# Nanobody variants against a bacterial GIY-YIG domain protein

The site on this bacterial GIY-YIG catalytic domain-containing protein posed a problem of mixed chemistry. It combined a helix rich in charged and amide side chains, a strand bearing aromatic rings, and loops with both acidic and nonpolar residues. A nanobody had to cover these surfaces while compensating any polar groups that it shielded from water.

Target sequence: MIVKAIELRNKENLQKIKKVPGYYKWWAKRTELDIILTELNVKFDDVKSSIETKSGMFCIYVGIAVKESIRDRLNWHVNDKHTESSVKYGTLSTLRQSIASIVAHNQYDKEATDNFIDKLEVEYFFNDNPIKSTDAKNELTDIEKQLLQEHLRVLNIRDNNHPCAKEIKKELKRLRKISKNTAIA

Starting nanobody sequence: EVQLVESGGGLVQPGGSLTLSCAASGSISGFLSMAWYRQAPGKKRELVAGILTVGFTRYMDSVKGRFTISRDNAKNSVYLQMNSLRAEDTAVYYCTAAAPMLREGRLVSYWGQGTLVTVSS

Modelled complex:
């Protein structure tokens, strides 16, 4: 299933998404990808063969919903609030932390983050018939590992061991650290 | 339609070896993972070994060091080399694969019909 991220600001649309485990991919147009790559000091030609493409869109981020549902995870990424507590303690949506750092250099800037997210599409896959209950977490964790290694996901940090990701993650972590603080020494 | 076909099961003495094979028939692109499960009579089905399309492997504790999972991407096949077989390894072994079903937005698991392994003196 694929939807425009902006549609998930509407609670009725969000409620159409089942509360079940699964995984998801976030897709960007070339314009939005170039904003990300420029801020991460990466040339498109150096990474284009490693980025997953579909219908002129580029996959920039993947994730899983194991204990939470797909609905809860997508609501978190699209609608999370940028409070002093969520920024300070790092409980803000991980996708929003990265986007705010890239587009605004300020994790308190909800408006700039929303404007960027509204241009994205999300593709999700339900895992509501697991083979066995005791391995459900391991199954989705394995799937996430596969997705992170088969293609470069420029916004994934945790568990991203793709060969092209090392310097990208280093720069993204630097921007995230800077964007949490309003003062630079 | 994807079909998984196991082969290589049979009767073997304790300490012996077998190689299980699983070939995918039909059009297969986009598998994320493949695995072997087993089920002994009266017991729950359990994961034996798994392999991701990118090559990462994992094993249940009781088979580590004795079993090896591998795959051949060109043949769309997965193998389970079973060495130092024990009576408790007696089970029906099932090949499985997981792939996205894009039209339904679901992660789908495919199962073979199973191959019997009997370890008995």
């Amino acid at each position: 299933m694929i939807v425009k991220a902006i549609e998930l600001r509407n609670k009725e649309n969000l409620q159409k998404i089942k509360k079940v485990p699964g995984y998801y991919k976030w897709w960007a147009k070339r314009t939005e990808l170039d904003i990300i790559l420029t801020e991460l000091n990466v040339k498109f030609d150096d990474v284009k063969s490693s980025i997953e493409t579909k219908s002129g869109m580029f996959c920039i981020y993947v994730g899983i919903a194991v204990k939470e549902s797909i609905r809860d995870r997508l609501n978190w990424h699209v609608n999370d609030k940028h409070t002093e507590s969520s920024v300070k303690y790092g409980t803000l949506s991980t996708l929003r932390q990265s986007i705010a750092s890239i587009v605004a250099h300020n994790q308190y800037d909800k408006e700039a983050t929303d404007n960027f997210i509204d241009k994205l599409e999300v593709e999700y896959f339900f895992n509501d018939n697991p083979i066995k209950s005791t391995d459900a977490k391991n199954e989705l964790t394995d799937i996430e590992k596969q997705l992170l290694q088969e293609h470069l996901r420029v916004l994934n940090i945790r568990d991203n061991n793709h060969p092209c990701a090392k310097e990208i993650k280093k720069e993204l972590k630097r921007l995230r650290k800077i964007s949490k603080n309003t003062a630079i020494a | 339609e994807v079909q998984l076909v196991e082969s290589g099961g049979g009767l073997v003495q304790p300490g012996g070896s077998l190689t299980l094979s699983c070939a995918a028939s039909g059009s297969i692109s986009g598998f994320l993972s493949m695995a072997w499960y087993r089920q002994a009579p009266g017991k729950k089905r359990e994961l034996v070994a798994g392999i991701l399309t990118v090559g990462f492997t994992r094993y249940m504790d009781s088979v580590k060091g004795r079993f090896t999972i591998s795959r051949d991407n060109a043949k769309n096949s997965v193998y389970l080399q079973m060495n130092s077989l024990r009576a408790e390894d007696t089970a029906v072994y099932y090949c499985t694969a997981a792939a996205p079903m894009l039209r339904e937005g679901r992660l789908v698991s495919y199962w073979g019909q199973g191959t019997l392994v009997t370890v008995s003196s």

All structures here were predicted, and all outcomes were calculated from their interfaces rather than measured. Residues are numbered sequentially along each chain, without an antibody numbering scheme. Each design made one or more replacements in the reference, meaning the best nanobody so far, and was compared with it.

## CDR1 and CDR3 at the helix and strand

The replacement p.Leu32Phe, in CDR1, was predicted to bind worse than the start. Leu32 had rested against target Tyr23, Ile143 and Gln146, whereas the phenylalanine design could not be placed reliably. The rigid ring may have been too bulky for that space, and leucine stayed.

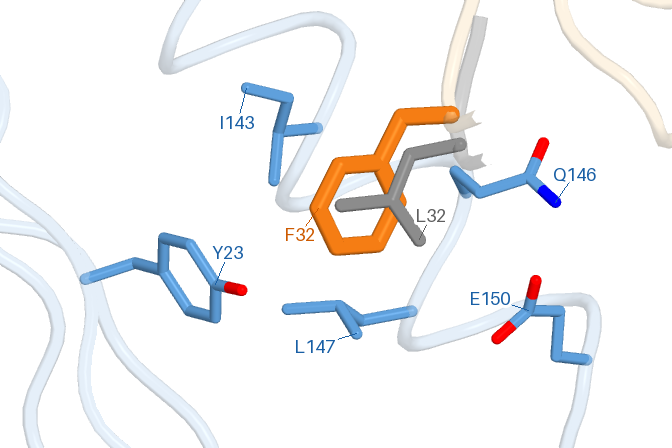
The p.Leu32Phe site, with the old side chain gray, the new one orange, and target Tyr23, Ile143, Gln146, Leu147 and Glu150 blue. Each close-up shows one of several predicted models, with close polar atoms joined by dashes; only those that persist from model to model count as bonds in the text.

In CDR3, p.Gly105Ser ranked higher and became the reference. Gly105 had shared a main-chain hydrogen bond with target Phe126. Serine preserved it, added contact with target Met1 and hydrogen-bonded to the Met1 backbone. A small polar side chain apparently supplied another anchor without disturbing the backbone pairing.

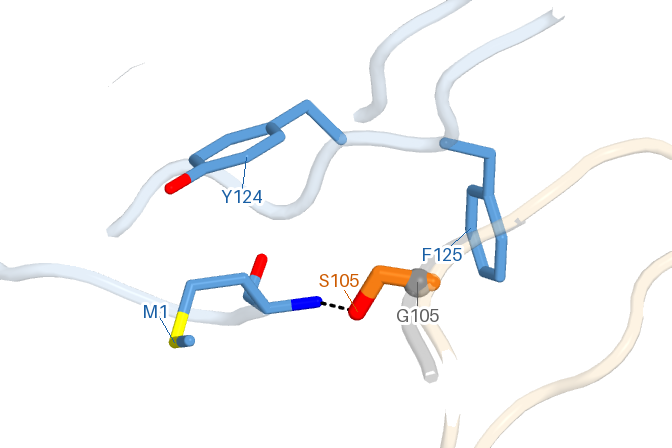
The p.Gly105Ser site beside target Met1, Tyr124 and Phe125.

## The helix around target Gln146

The CDR2 replacement p.Thr53Ala scored above the reference and was carried forward. Both residues hydrogen-bonded to target Gln146 through their backbone, so that bond did not need threonine's hydroxyl or branching. Elsewhere, binder Ser109 gained contact with target Ile131. That may have helped, but the local contacts did not explain the improvement.

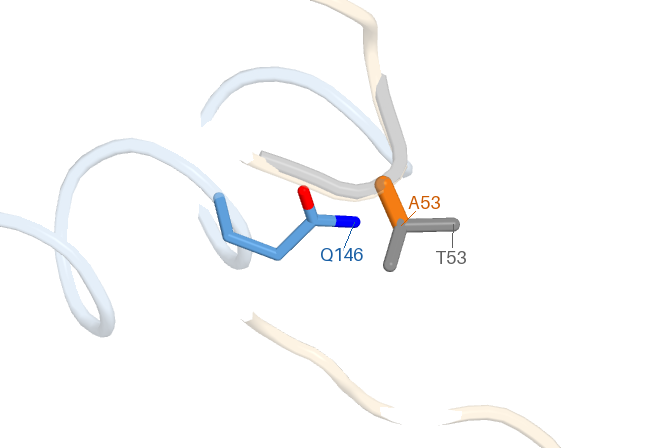
The p.Thr53Ala site with target Gln146.

With p.Val54Asn, computed binding went down sharply. Val54 had lain against target Gln146, Gln149 and Glu150, with its backbone bonded to Gln146; the asparagine design gave no trustworthy arrangement. These polar target residues have hydrocarbon stems, which valine probably covered better than a strongly hydrated amide could.

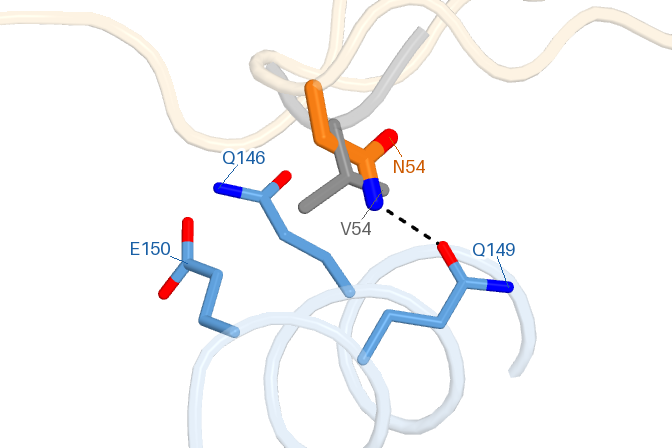
The p.Val54Asn site facing target Gln146, Gln149 and Glu150.

The calculation disfavored p.Leu32Ile. Isoleucine touched target Ile143 and Gln146, just as leucine did in the reference, but binder Tyr37 and Ser109 both lost contact with target Ile131. Moving the branch nearer the backbone may have shifted how the nanobody sat, at a cost to another part of the interface.

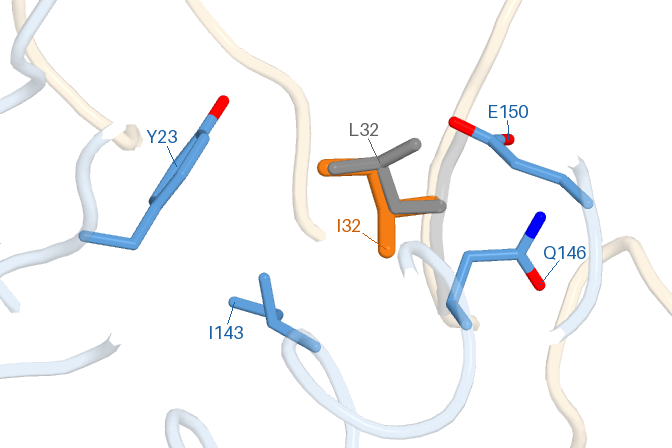
The p.Leu32Ile site among target Tyr23, Ile143, Gln146 and Glu150.

## CDR3 along the strand and adjoining loop

A design combining p.Leu102Trp and p.Arg106Asn ranked far lower. Leu102 had leaned on target Phe125, and Arg106 had formed a salt bridge with target Asp128. No dependable model of the new complex emerged. Added bulk, lost charge or both could have been responsible, since neither replacement was tried alone.

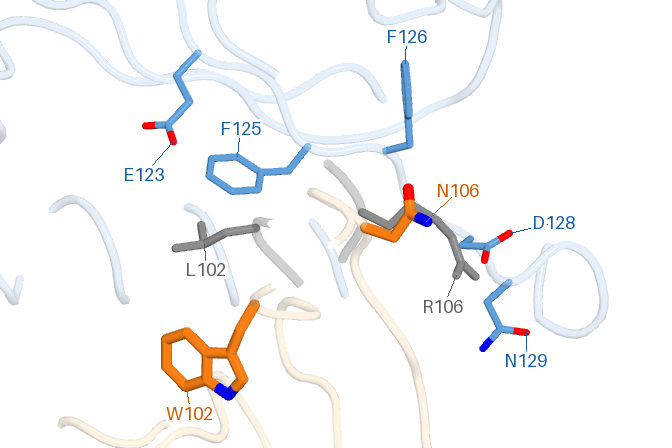
The p.Leu102Trp and p.Arg106Asn sites with target Glu123, Phe125, Phe126, Asp128 and Asn129.

The p.Ser105Thr design was predicted to bind much worse. Serine had engaged target Met1 and the Phe126 backbone, but with threonine the binding geometry was uncertain. Because threonine retains the hydroxyl, its extra methyl group was the likely difficulty, perhaps crowding a position that accommodated glycine and serine.

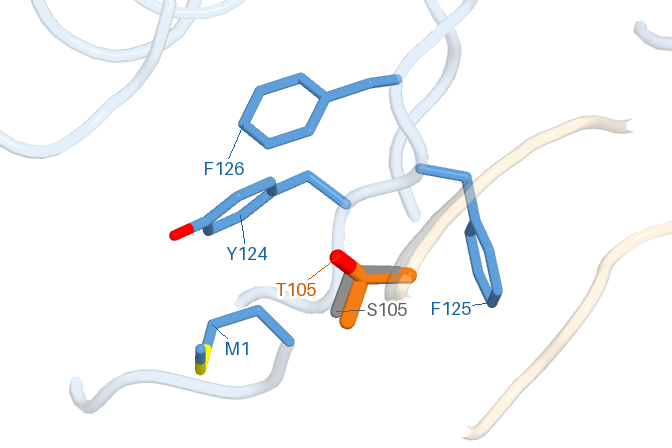
The p.Ser105Thr site near target Met1, Tyr124, Phe125 and Phe126.

The replacement p.Pro100His scored far below the reference. Pro100 had sat against target Phe125, and the histidine design was too uncertain for contacts to be assigned. Proline offers a compact nonpolar surface and restricts the backbone, and losing either property could have unsettled CDR3.

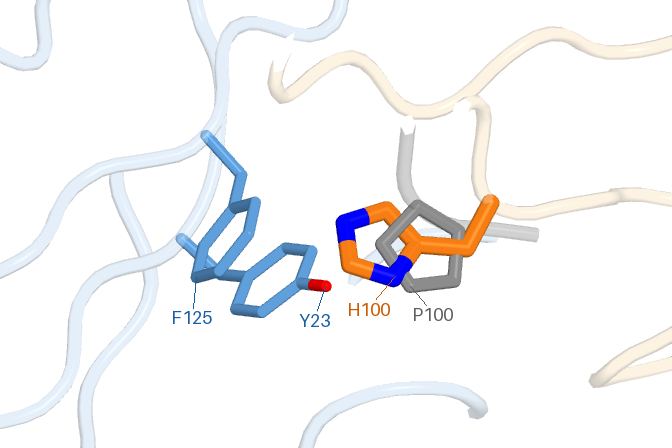
The p.Pro100His site beside target Tyr23 and Phe125.

Computed binding went up with p.Ser109Thr, which joined the reference. Like serine, threonine contacted target Ile131 and hydrogen-bonded to target Glu139, so the partners alone did not account for the gain. The added methyl may have fitted more snugly against isoleucine or helped orient the hydroxyl.

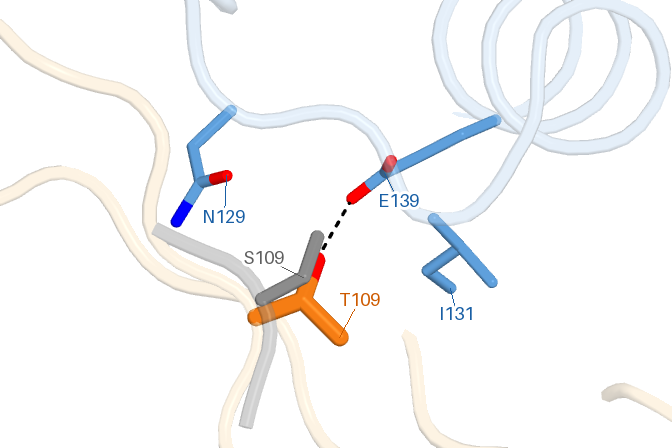
The p.Ser109Thr site with target Asn129, Ile131 and Glu139.

## CDR2 on the helix face

The p.Leu52Asn design was strongly disfavored by the calculation. Leucine had spanned target Asp142, Lys145 and Gln146; asparagine still met Gln146 and bonded to the Asp142 backbone, but left Lys145. Binder Ser33 and Arg58 gained hydrogen bonds to target Glu139 and Asn138, respectively. Meanwhile, binder Leu32 traded target Gln146 for Tyr23, and binder Val54 lost its backbone bond to Gln146. The new polar contacts apparently could not make up for leucine's broad nonpolar cover.

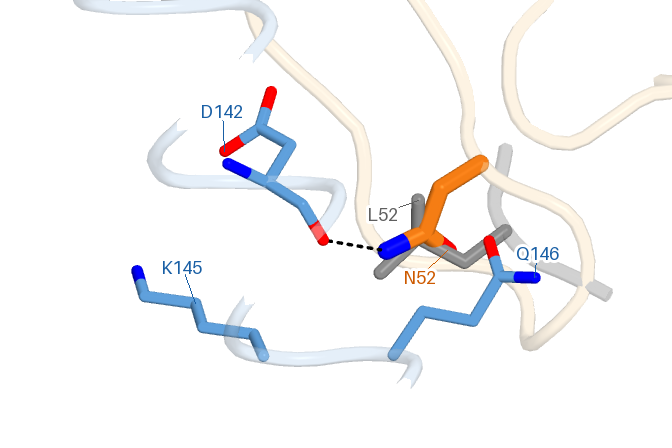
The p.Leu52Asn site facing target Asp142, Lys145 and Gln146.

With p.Ala53Arg, the nanobody ranked much lower. Arginine kept the backbone bond to target Gln146 and added a salt bridge to target Glu150, while binder Tyr37 parted from target Ile131. The ion pair may not have repaid the cost of ordering and partly dehydrating a long, charged side chain.

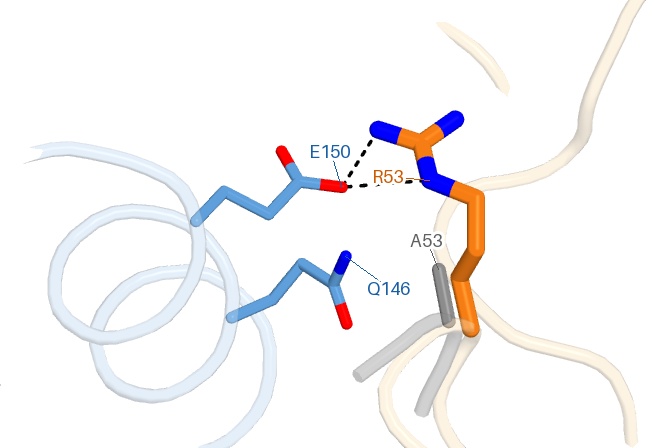
The p.Ala53Arg site with target Gln146 and Glu150.

At the same position, p.Ala53Ser scored below the reference, so alanine remained. Serine retained the backbone bond to target Gln146 and also bonded to it through the hydroxyl. Taken with threonine and arginine, this suggested a preference for a small nonpolar residue, even when a polar one found a partner.

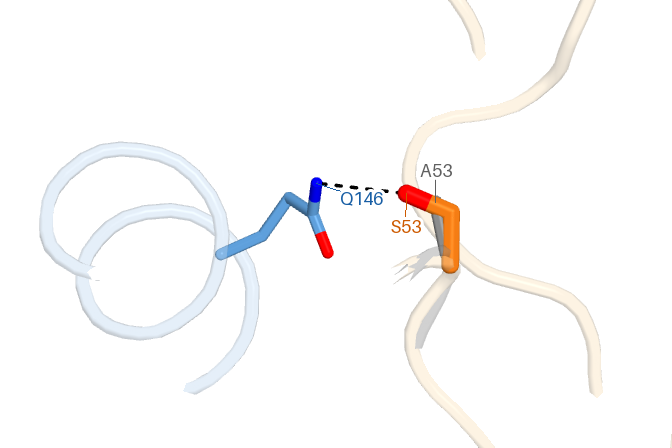
The p.Ala53Ser site beside target Gln146.

## Around target Phe125 and Lys145

Together, p.Met101Ile and p.Leu102Pro were predicted to bind better, and both entered the reference. Met101 had made no consistent contact, whereas Ile101 grazed target Phe125. Pro102 kept leucine's contact with Phe125 and added a main-chain hydrogen bond with target Met1. Binder Ser105 also settled against target Tyr124 and Phe126. Proline may have steadied a useful loop shape, but the gain could be credited only to the pair.

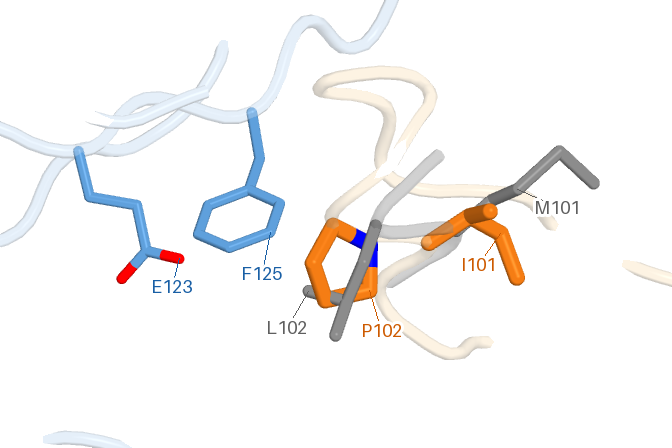
The p.Met101Ile and p.Leu102Pro sites with target Glu123 and Phe125.

In CDR2, p.Phe56Val ranked about level with the reference and was not adopted. Phenylalanine had rested on target Lys145, while valine only brushed Lys145 and Gln149. The ring's contact therefore seemed to contribute little that a smaller nonpolar group could not supply.

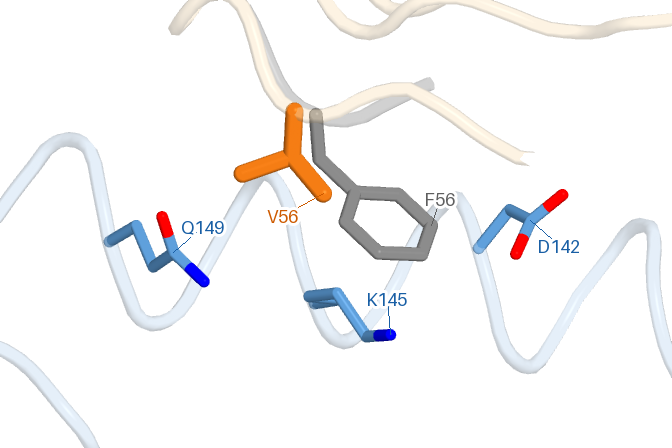
The p.Phe56Val site near target Asp142, Lys145 and Gln149.

Computed binding went down with p.Leu107Phe in CDR3. Leucine had contacted target Tyr23 and Asn127 and paired with the Phe126 backbone. Phenylalanine kept these interactions and also pressed against target Phe125, Phe126, Glu139, Leu140 and Ile143, while binder Leu32, Arg106 and Thr109 gained contacts. However, Arg106 lost its salt bridge to target Asp128, and binder Tyr37 and Ser105 lost their packing against target Ile131 and Phe126, respectively. The larger ring probably made room for itself at its neighbors' expense.

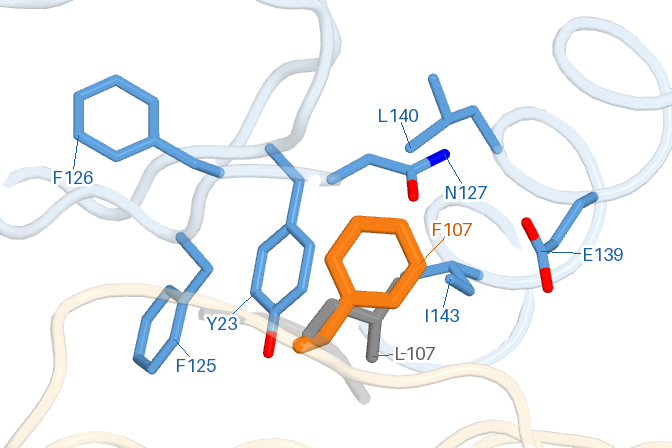
The p.Leu107Phe site among target Tyr23, Phe125, Phe126, Asn127, Glu139, Leu140 and Ile143.

## The whole interface

The highest-ranked design carried p.Thr53Ala, p.Met101Ile, p.Leu102Pro, p.Gly105Ser and p.Ser109Thr. It was predicted to bind far better than the start, and its interface was modelled with confidence.

Final nanobody sequence: EVQLVESGGGLVQPGGSLTLSCAASGSISGFLSMAWYRQAPGKKRELVAGILAVGFTRYMDSVKGRFTISRDNAKNSVYLQMNSLRAEDTAVYYCTAAAPIPRESRLVTYWGQGTLVTVSS

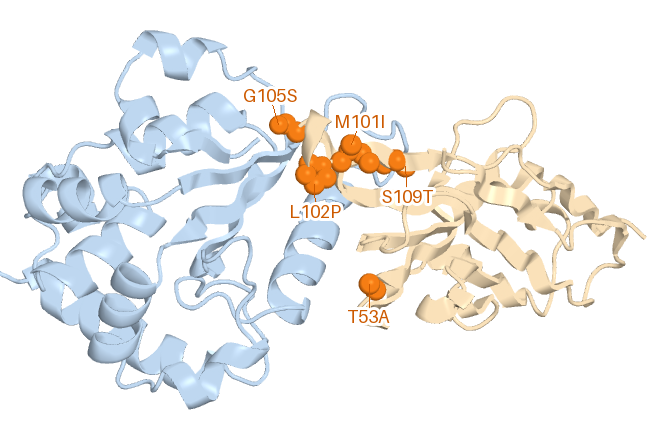
The final complex, with the target pale blue, the nanobody pale orange and side chains that differ from the start as orange spheres.

On the target helix, the predictions favored nonpolar cover despite the polar surface: leucine at binder positions 32 and 52, alanine at 53 and valine at 54, with the backbones of 53 and 54 bonded to target Gln146. Position 56 accepted phenylalanine or valine. Binder Arg58 paired with target Asp142, and framework Tyr37, Leu47 and Trp111 met the target loop at Ile131 and Asp135, although these positions were never varied.

In CDR3, the predictions favored compact residues and backbone pairing with target Phe126. That meant Pro100 and the Ile101–Pro102 pair beside target Phe125, serine at 105, leucine at 107, and threonine at 109 between target Ile131 and Glu139, with Arg106 still reaching target Asp128. They argued against aromatic rings at 32, 100 and 107, branching next to the backbone at 32 and 105, and polar replacements at 52 through 54, even where these added a hydrogen bond or salt bridge.